# An antibody against a Shewanella monooxygenase

The target is an antibiotic biosynthesis monooxygenase from an unclassified Shewanella, possibly just one domain of it. The binding site spans helix, strand and loop.

Target sequence: MNKVTLTGYILVPEAELKAVIEALKVHSQLTKQEPGCLSFSVTQDASNPFKFYVSETFKNQQAFDHHQQRTSHSNWALVSKNVSRHYQFNSLIKD

Starting antibody Fv: VH: QVQLVQSGAEVKKPGSSVKVSCKASGGSISYYIVSWVRQAPGQGLEWMGGIIPLLGKINYAQKFQGRVTITADESTSTAYMELSSLRSEDTAVYYCARRGIIFPDNTFWGQGTLVTVSS VL: DIQMTQSPSSLSASVGDRVTITCRASQSIGDDLNWYQQKPGKAPKLLIYAANRLESGVPSRFSGSGSGTDFTLTISSLQPEDFATYYCQQDDGTRSTFGQGTKVEIK

Here is the predicted structure of the unmutated complex.
């Protein structure tokens, strides 16, 4: 019942990489400050610099929904509008 | 697999310059950060500077400002560090390291280059 | 440049001991703090980044804590392969400073 885990990766257009990188650092800091955020990880692929692996864990669905609401109104949402997202959710699995 | 290979050991006289190379294979340097770190015998790690080719940014530690020049050749995936006006206290192993732009996870280190400054 | 003061400079410990190493920044650095391990003749190995994130492949007996100016590396149960020198590093991707190092020796 509890945790919501989001894993996957994003692909960033080369022309937008500089802006996305700058915004992503701020987005990470804000996400880690959210009360229900248990972990947040973004890893740049060692061979494809436009690919970033994402792993996020929230204590429950309410925490994840709050994260989604904050994110949708953030500078990250604006800057990342052309980023393609390839995510999986593992919300129904107890640890 | 990403690997950083540095140029070989050098023996230099005081007052001369040294240029150490760091070639990345299995990956690029253009979209990452390359840092230079040195370590004198029996001493700690000392950050010298770094380059972020994507952002056009180069930064040097205050201690080395004016003596160090860091460059990158993106076409060969090679970074360079040149240290001028060498002194005996510049005898050290010089490392390059490549990290992600946002977080330093998956940092790769070169094997190190011994530079000996002696008369 | 930001200064990083690491303590102790050395310590002696036995296998199985809990080891704690501290690092203080001259100004707030948020969570831009890494921990490295280095053995003689080898390049440094990243253990912890972003103050408390364990690097892939690093044993869970290593942990990091702190934010702002005061940071701690903990080894919960020291193993034979952990005898090494440990460095903290302030690293915001643009500029960096290492602490002076802590040598962990067998007692």
């Amino acid at each position: 019942m509890n945790k919501v885990t989001l894993t996957g990766y994003i692909l960033v257009p080369e022309a937008e990489l500089k802006a996305v990188i700058e915004a992503l650092k701020v987005h990470s800091q804000l996400t880690k400050q959210e009360p229900g955020c248990l972990s947040f990880s973004v890893t740049q692929d060692a061979s494809n610099p436009f690919k970033f692996y994402v792993s996020e864990t929230f204590k429950n669905q309410q925490a994840f929904d709050h994260h989604q609401q904050r994110t949708s109104h953030s500078n990250w949402a604006l800057v990342s509008k052309n980023v393609s997202r390839h995510y999986q959710f593992n919300s129904l699995i107890k640890d | 697999q990403v690997q950083l290979v540095q140029s070989g050991a050098e023996v230099k006289k005081p007052g001369s310059s040294v240029k150490v190379s760091c070639k990345a294979s299995g990956g690029s340097i253009s979209y990452y950060i390359v840092s230079w770190v040195r370590q004198a015998p029996g001493q700690g790690l000392e950050w010298m500077g770094g380059i972020i080719p994507l952002l056009g940014k180069i930064n040097y530690a205050q201690k080395f400002q004016g003596r160090v020049t860091i460059t990158a050749d993106e076409s060969t995936s090679t970074a360079y560090m040149e240290l001028s006006s060498l002194r005996s206290e510049d005898t050290a192993v010089y490392y390059c390291a490549r990290r992600g732009i946002i977080f330093p996870d998956n940092t790769f280190w070169g094997q190190g280059t011994l530079v000996t400054v002696s008369s | 440049d930001i200064q990083m003061t690491q303590s102790p400079s050395s310590l002696s410990a036995s296998v199985g001991d809990r080891v704690t190493i501290t690092c203080r920044a001259s100004q707030s650095i948020g969570d831009d703090l890494n921990w490295y391990q280095q053995k003689p003749g080898k390049a440094p190995k990243l253990l912890i980044y972003a103050a408390n994130r364990l690097e892939s492949g690093v044993p869970s007996r290593f942990s990091g804590s702190g934010s702002g100016t005061d940071f701690t590396l903990t080894i919960s149960s020291l193993q034979p392969e952990d005898f090494a020198t440990y460095y903290c590093q302030q690293d915001d991707g643009t500029r960096s400073t290492f602490g002076q190092g802590t040598k962990v020796e067998i007692k």

HC and LC mark the binder's heavy and light chains, each numbered sequentially. All structures and binding changes here are computed predictions, not observations. Each candidate is built on and compared with the incumbent, the best design so far.

At the start, HC CDR-H1 meets the target loop around A46 and P49, CDR-H2 meets helical L17 and K18, and CDR-H3 reaches from I21 to the strand at V42–Q44. The LC touches target K32 and F40.

## Between helix and strand

Do HC L55F and I102T make the association less stable? No, it is predicted to become more stable, and this candidate becomes the incumbent. In CDR-H2, F55 extends leucine's contact with target K18 to I21 and E22. In CDR-H3, T102 gives up target I21 and K25, instead touching F52 and hydrogen-bonding to the V42 backbone. This pair alone cannot show which change matters.

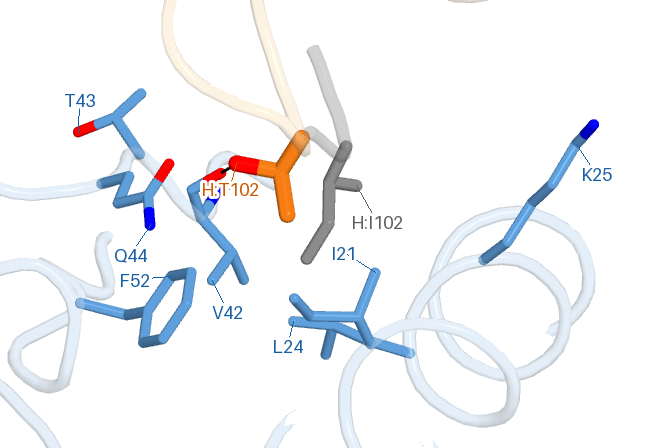
HC I102T near target I21, V42 and F52, with the old side chain gray, the new one orange and target residues blue. Dashes in these pictures mark polar contacts in a single prediction; only those that persist from model to model count as bonds in the text.

Should the reversal HC T102I be considered a gain-of-binding variant? No, it is predicted to lose binding. Isoleucine touches target L24, V42 and F52 but cannot form the hydrogen bond, and HC Y32 loses its packing against target A46. Threonine's hydroxyl seems worth more here than extra hydrocarbon.

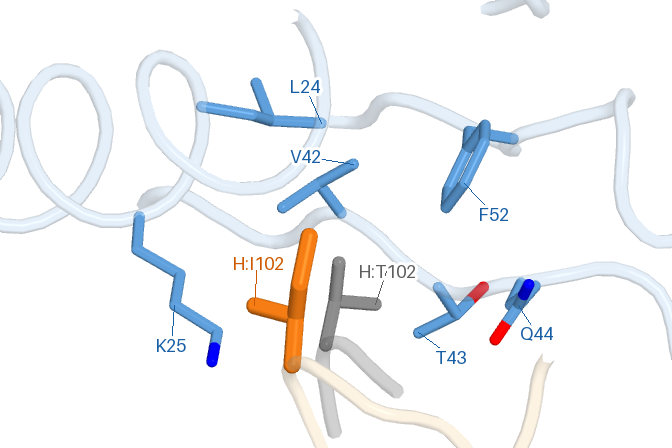
HC T102I beside target L24, V42 and F52.

If we make HC I101V with T102I, do we lose affinity? Yes, predicted affinity falls. V101 preserves the contact with target I21 and the backbone hydrogen bond to Q44, while I102 again forfeits the bond to V42. Since T102I is unfavorable alone, valine's effect remains unclear.

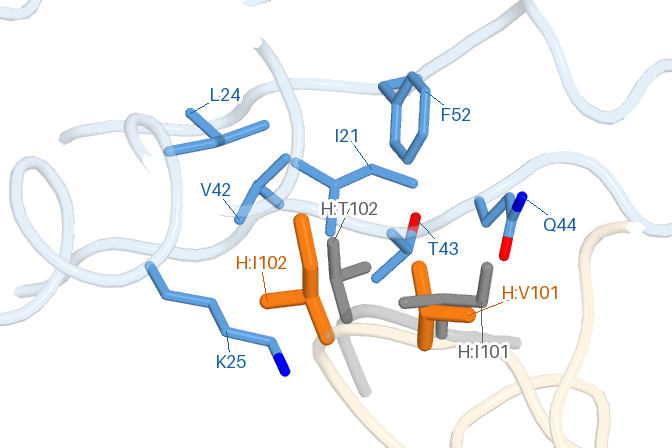
HC I101V and T102I near target I21, V42 and Q44.

## The loop and the surrounding site

Do HC G26Y, Y31V and Y32M make the association less stable? Yes, far less in the prediction, which cannot place the antibody reliably. In the incumbent's CDR-H1, G26 only grazes target S47, but Y31 hydrogen-bonds to target E14 and Y32 to the D45 and A46 backbone, with both rings against P49. Valine and methionine offer neither ring nor hydroxyl, a plausible cause, though the changes are not separated.

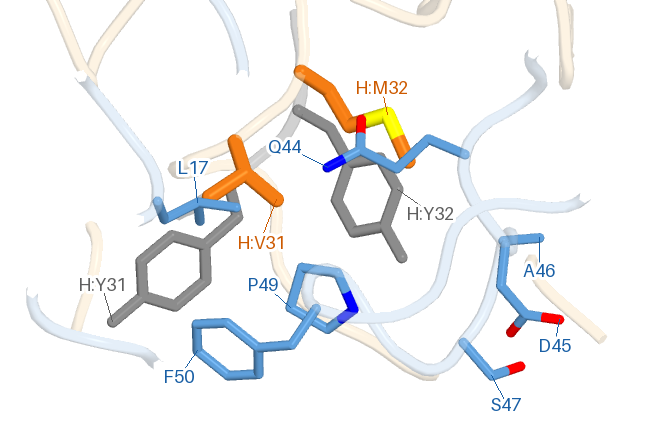
HC Y31V and Y32M by target A46, P49 and F50.

Should HC F55I and R98K with LC R53G count as a gain-of-binding variant? No, the predicted loss is large and the binding position uncertain. The changes remove the ring against the target helix and both arginines that hydrogen-bond to target backbone, HC R98 at A46 and LC R53 at F40. No single change can be blamed.

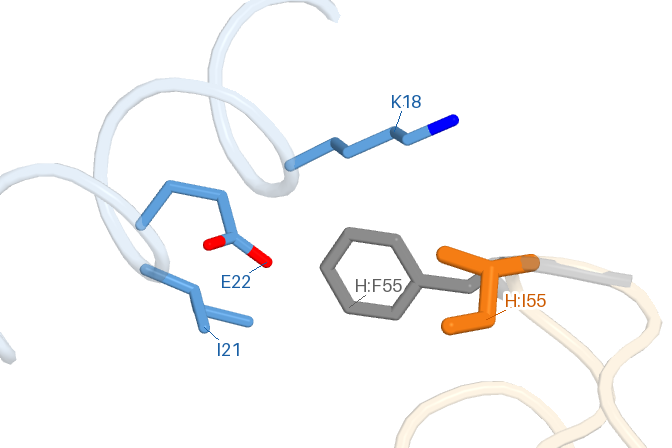
HC F55I beside target K18, I21 and E22.

If we make HC F55L, do we lose affinity? No, predicted affinity is about the same, and the incumbent stays. Leucine keeps target K18 but gives up I21 and E22. Those extra contacts evidently add little, pointing to I102T as the source of the first gain.

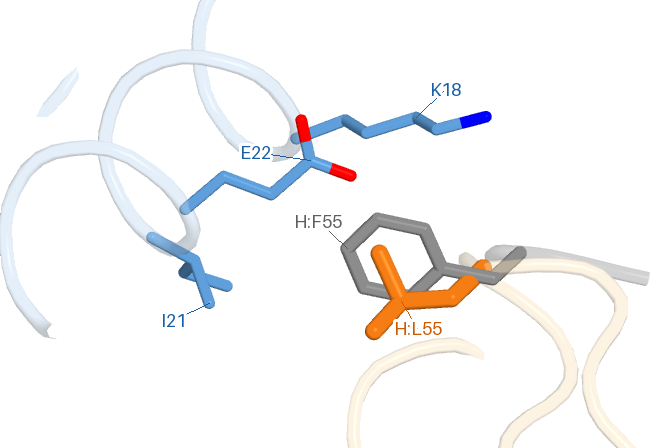
HC F55L against target K18, I21 and E22.

Do HC G100D, T102I and F103Y make the association less stable? Yes, it is predicted to be much less stable, with no dependable arrangement of the complex. Previously G100 skimmed target Q44, T102 bonded to V42, and F103 lay against V42 and T43. Besides the missing threonine hydroxyl, replacing a flexible glycine might disturb CDR-H3.

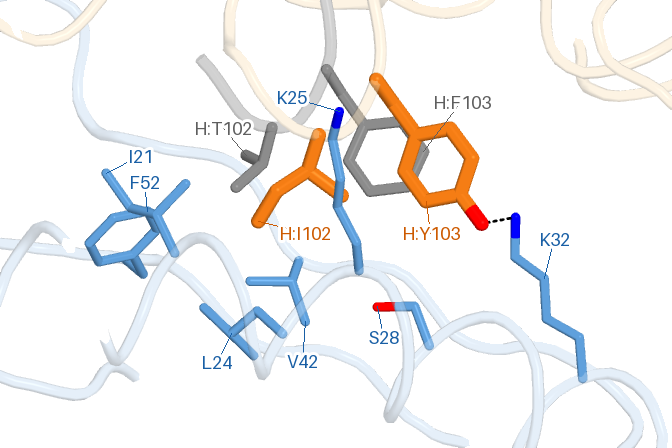
HC T102I and F103Y near target L24, V42 and F52.

## The helix face and the strand

Should HC L54N be considered a gain-of-binding variant? Yes, it is predicted to gain binding and becomes the incumbent. Leucine touched target L17 and K18, whereas asparagine makes no lasting contact. Neighboring HC F55 picks up target L17 and releases E22. A polar residue may let CDR-H2 settle differently, but the contacts do not clearly explain the gain.

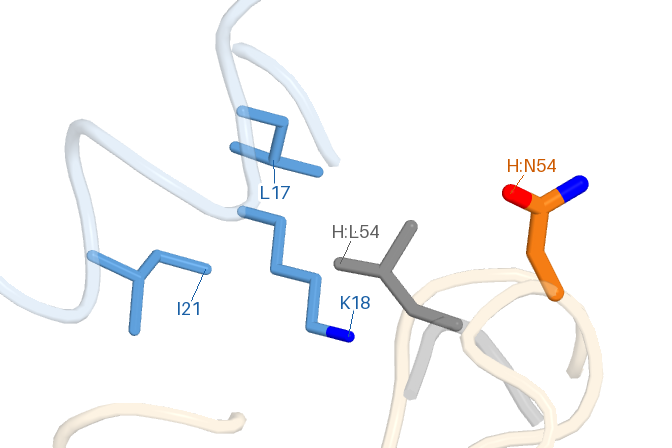
HC L54N near target L17, K18 and I21.

If we make HC Y31R and D105N, do we lose affinity? Yes, predicted affinity falls sharply. R31 replaces tyrosine's hydrogen bond to target E14 with a salt bridge and still touches L17, P49 and F50. N105 meets target T43 just as aspartate did. Such similar contacts leave the drop unexplained, though a flat ring may suit that hydrophobic patch better.

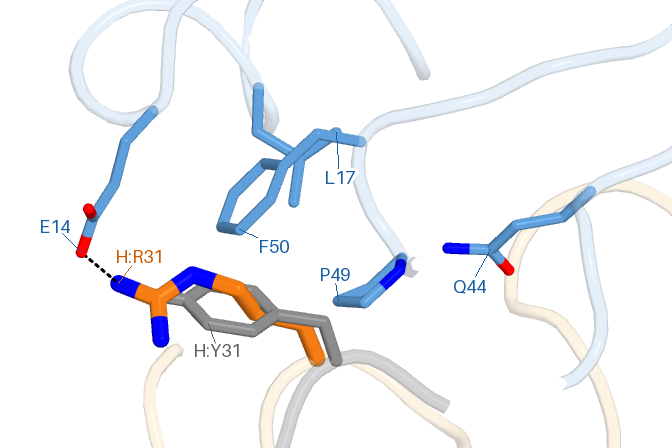
HC Y31R among target E14, L17, P49 and F50.

Do HC F55E and T102F make the association less stable? Yes, the modelled association is far weaker. Glutamate abandons the ring's contacts with target L17, K18 and I21. F102 reaches target L24, K25 and V42 but loses F52 and the backbone hydrogen bond. Both losses could contribute.

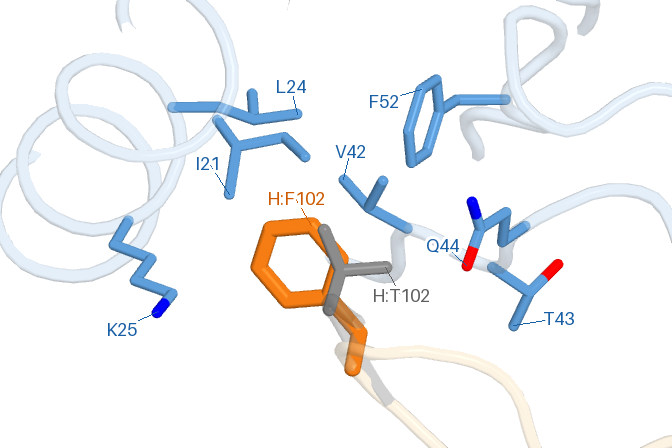
HC T102F near target L24, K25 and V42.

Should HC R98Q, F103D and D105G be considered a gain-of-binding variant? Yes, predicted binding improves, and all three changes enter the incumbent. Q98 drops arginine's bond to target A46, and G105 only brushes the strand. D103 gives up phenylalanine's contact with target V42 but hydrogen-bonds to T43. HC N106 gains a bond to the target Q44 backbone and HC T102 nestles against V42, while HC F55 leaves L17. Polar pairing along the strand may explain the gain, but the credit belongs to the set.

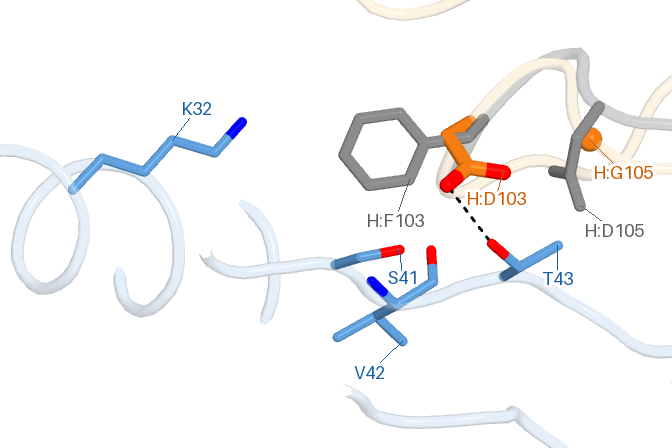
HC F103D and D105G along target S41, V42 and T43.

## Around Q44 and across the site

If we make HC Y32G, do we lose affinity? Yes, predicted affinity drops steeply, and the antibody's placement becomes uncertain. Tyrosine lay against target Q44, A46 and P49 while hydrogen-bonding to the loop's backbone. Glycine removes that whole side chain and may also loosen CDR-H1. As a lone change, it marks Y32 as a likely anchor.

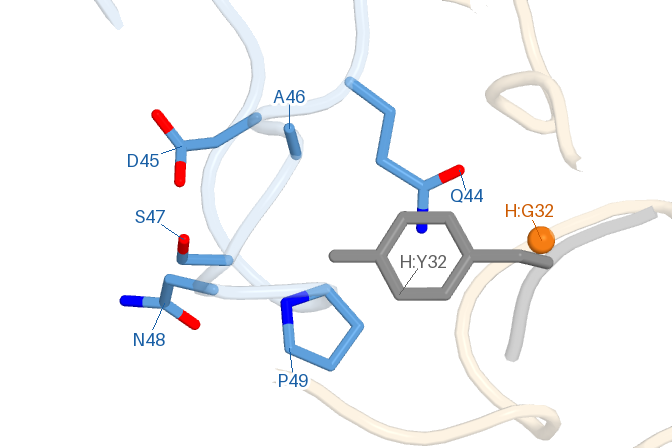
HC Y32G, overlaid on the earlier design's pose, by target Q44, A46 and P49.

Do HC Y31R and F55Y make the association less stable? Yes, much less in the prediction, which settles on no trustworthy complex. The changes remove the ring beside target L17, P49 and F50 and add a hydroxyl to the one against K18 and I21. Y31R recurs from an earlier large loss, making it a suspect, though it is never tested alone.

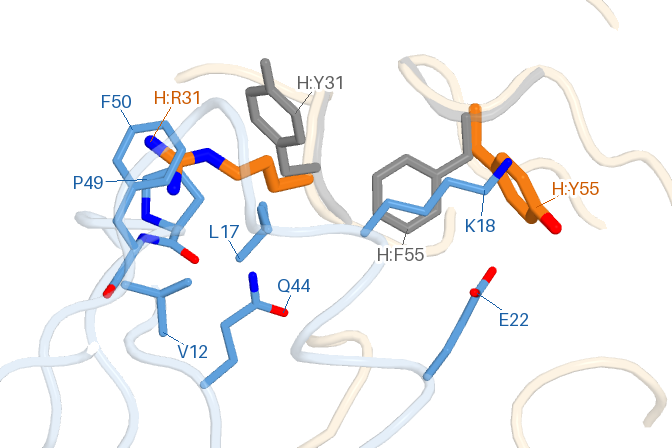
HC Y31R and F55Y, overlaid on the earlier design's pose, near target L17, K18 and P49.

Should HC G100Y, N106S and F108G count as a gain-of-binding variant? No, the predicted loss is large, and the docking is unreliable. N106 supplied a bond to the target Q44 backbone that shorter serine may not reach. G100 and F108 scarcely met the target, so swapping small and bulky residues there might act by reshaping CDR-H3.

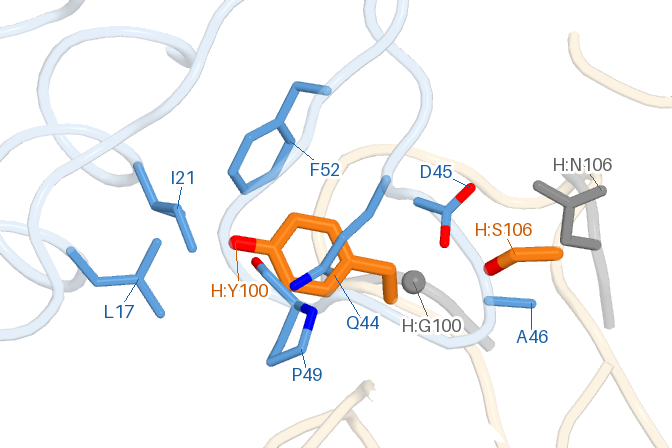
HC G100Y and N106S, overlaid on the earlier design's pose, near target Q44, D45 and A46.

If we make HC F55E and LC R53N, do we lose affinity? Yes, predicted affinity falls a long way. E55 loses target I21 and only grazes K18, despite their opposite charges. In CDR-L2, N53 loses arginine's bond to the target F40 backbone and most of its contact with S41. HC D103 also trades its bond to target T43 for one to Q44. Weakening both flanks together probably outweighs the contacts gained elsewhere.

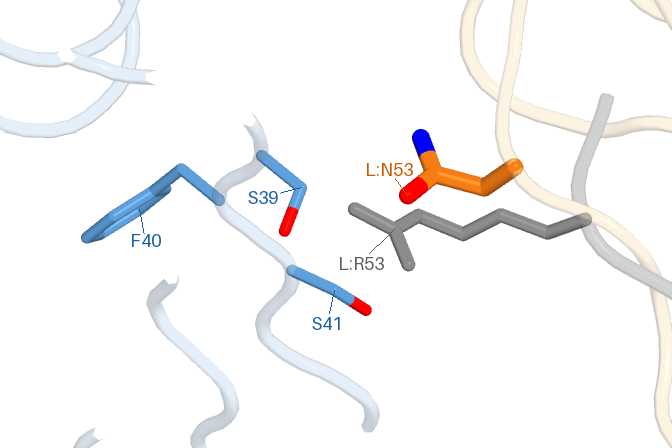
LC R53N beside target S39, F40 and S41.

Does HC I101F make the association less stable? Yes, predicted stability declines. Phenylalanine retains the contact with target I21 and the backbone bond to Q44, but HC D103 moves from target T43 to hydrogen-bond with S41 and V42. The larger ring may push CDR-H3 into a less favorable alignment.

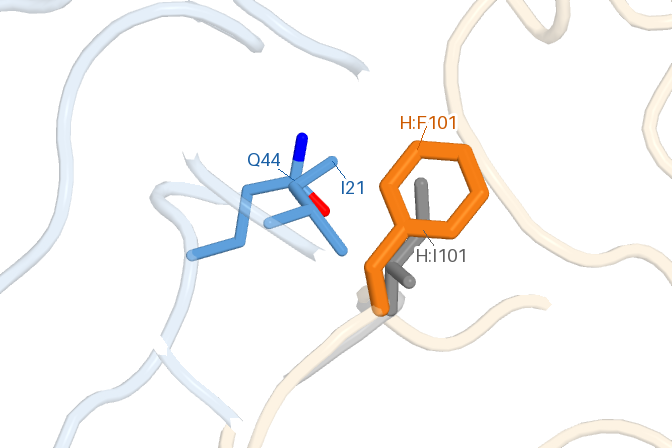
HC I101F near target I21 and Q44.

## The resulting interface

The best design carries HC L54N, L55F, R98Q, I102T, F103D and D105G. It is predicted to bind far better than the start, with a confidently modelled interface.

Final sequence: VH: QVQLVQSGAEVKKPGSSVKVSCKASGGSISYYIVSWVRQAPGQGLEWMGGIIPNFGKINYAQKFQGRVTITADESTSTAYMELSSLRSEDTAVYYCAQRGITDPGNTFWGQGTLVTVSS VL: DIQMTQSPSSLSASVGDRVTITCRASQSIGDDLNWYQQKPGKAPKLLIYAANRLESGVPSRFSGSGSGTDFTLTISSLQPEDFATYYCQQDDGTRSTFGQGTKVEIK

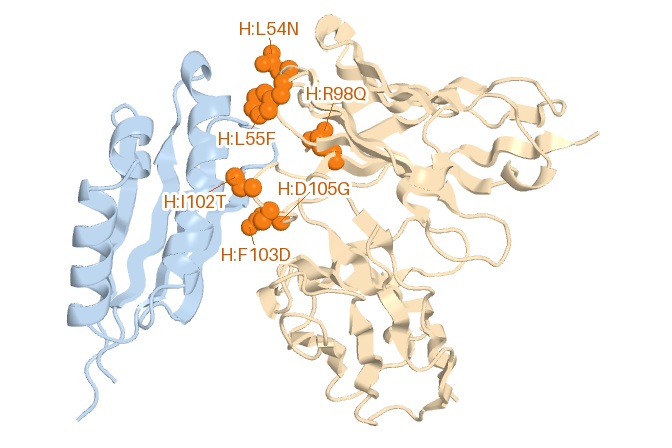
The whole final complex, target pale blue and binder pale orange, with side chains that differ from the start as orange spheres.

What does this target want from a binder? The predictions favor tyrosines against its loop, clearly at HC 32 and probably at HC 31. Along its strand they favor small polar partners: HC T102 for the V42 backbone and, with less direct evidence, HC D103 for T43 and HC N106 for Q44.

At the target helix they favor isoleucine over phenylalanine at HC 101, asparagine over leucine at HC 54, and either phenylalanine or leucine at HC 55. LC R53, bonded to the target F40 backbone, looks worth keeping, as does the untested salt bridge from LC D31 to target K32.

The predictions argue against stripping HC Y32 or putting a large hydrophobic residue at HC 102. Arginine at HC 31, glutamate at HC 55 and replacements for HC G100 also look risky, although each appears only alongside other changes.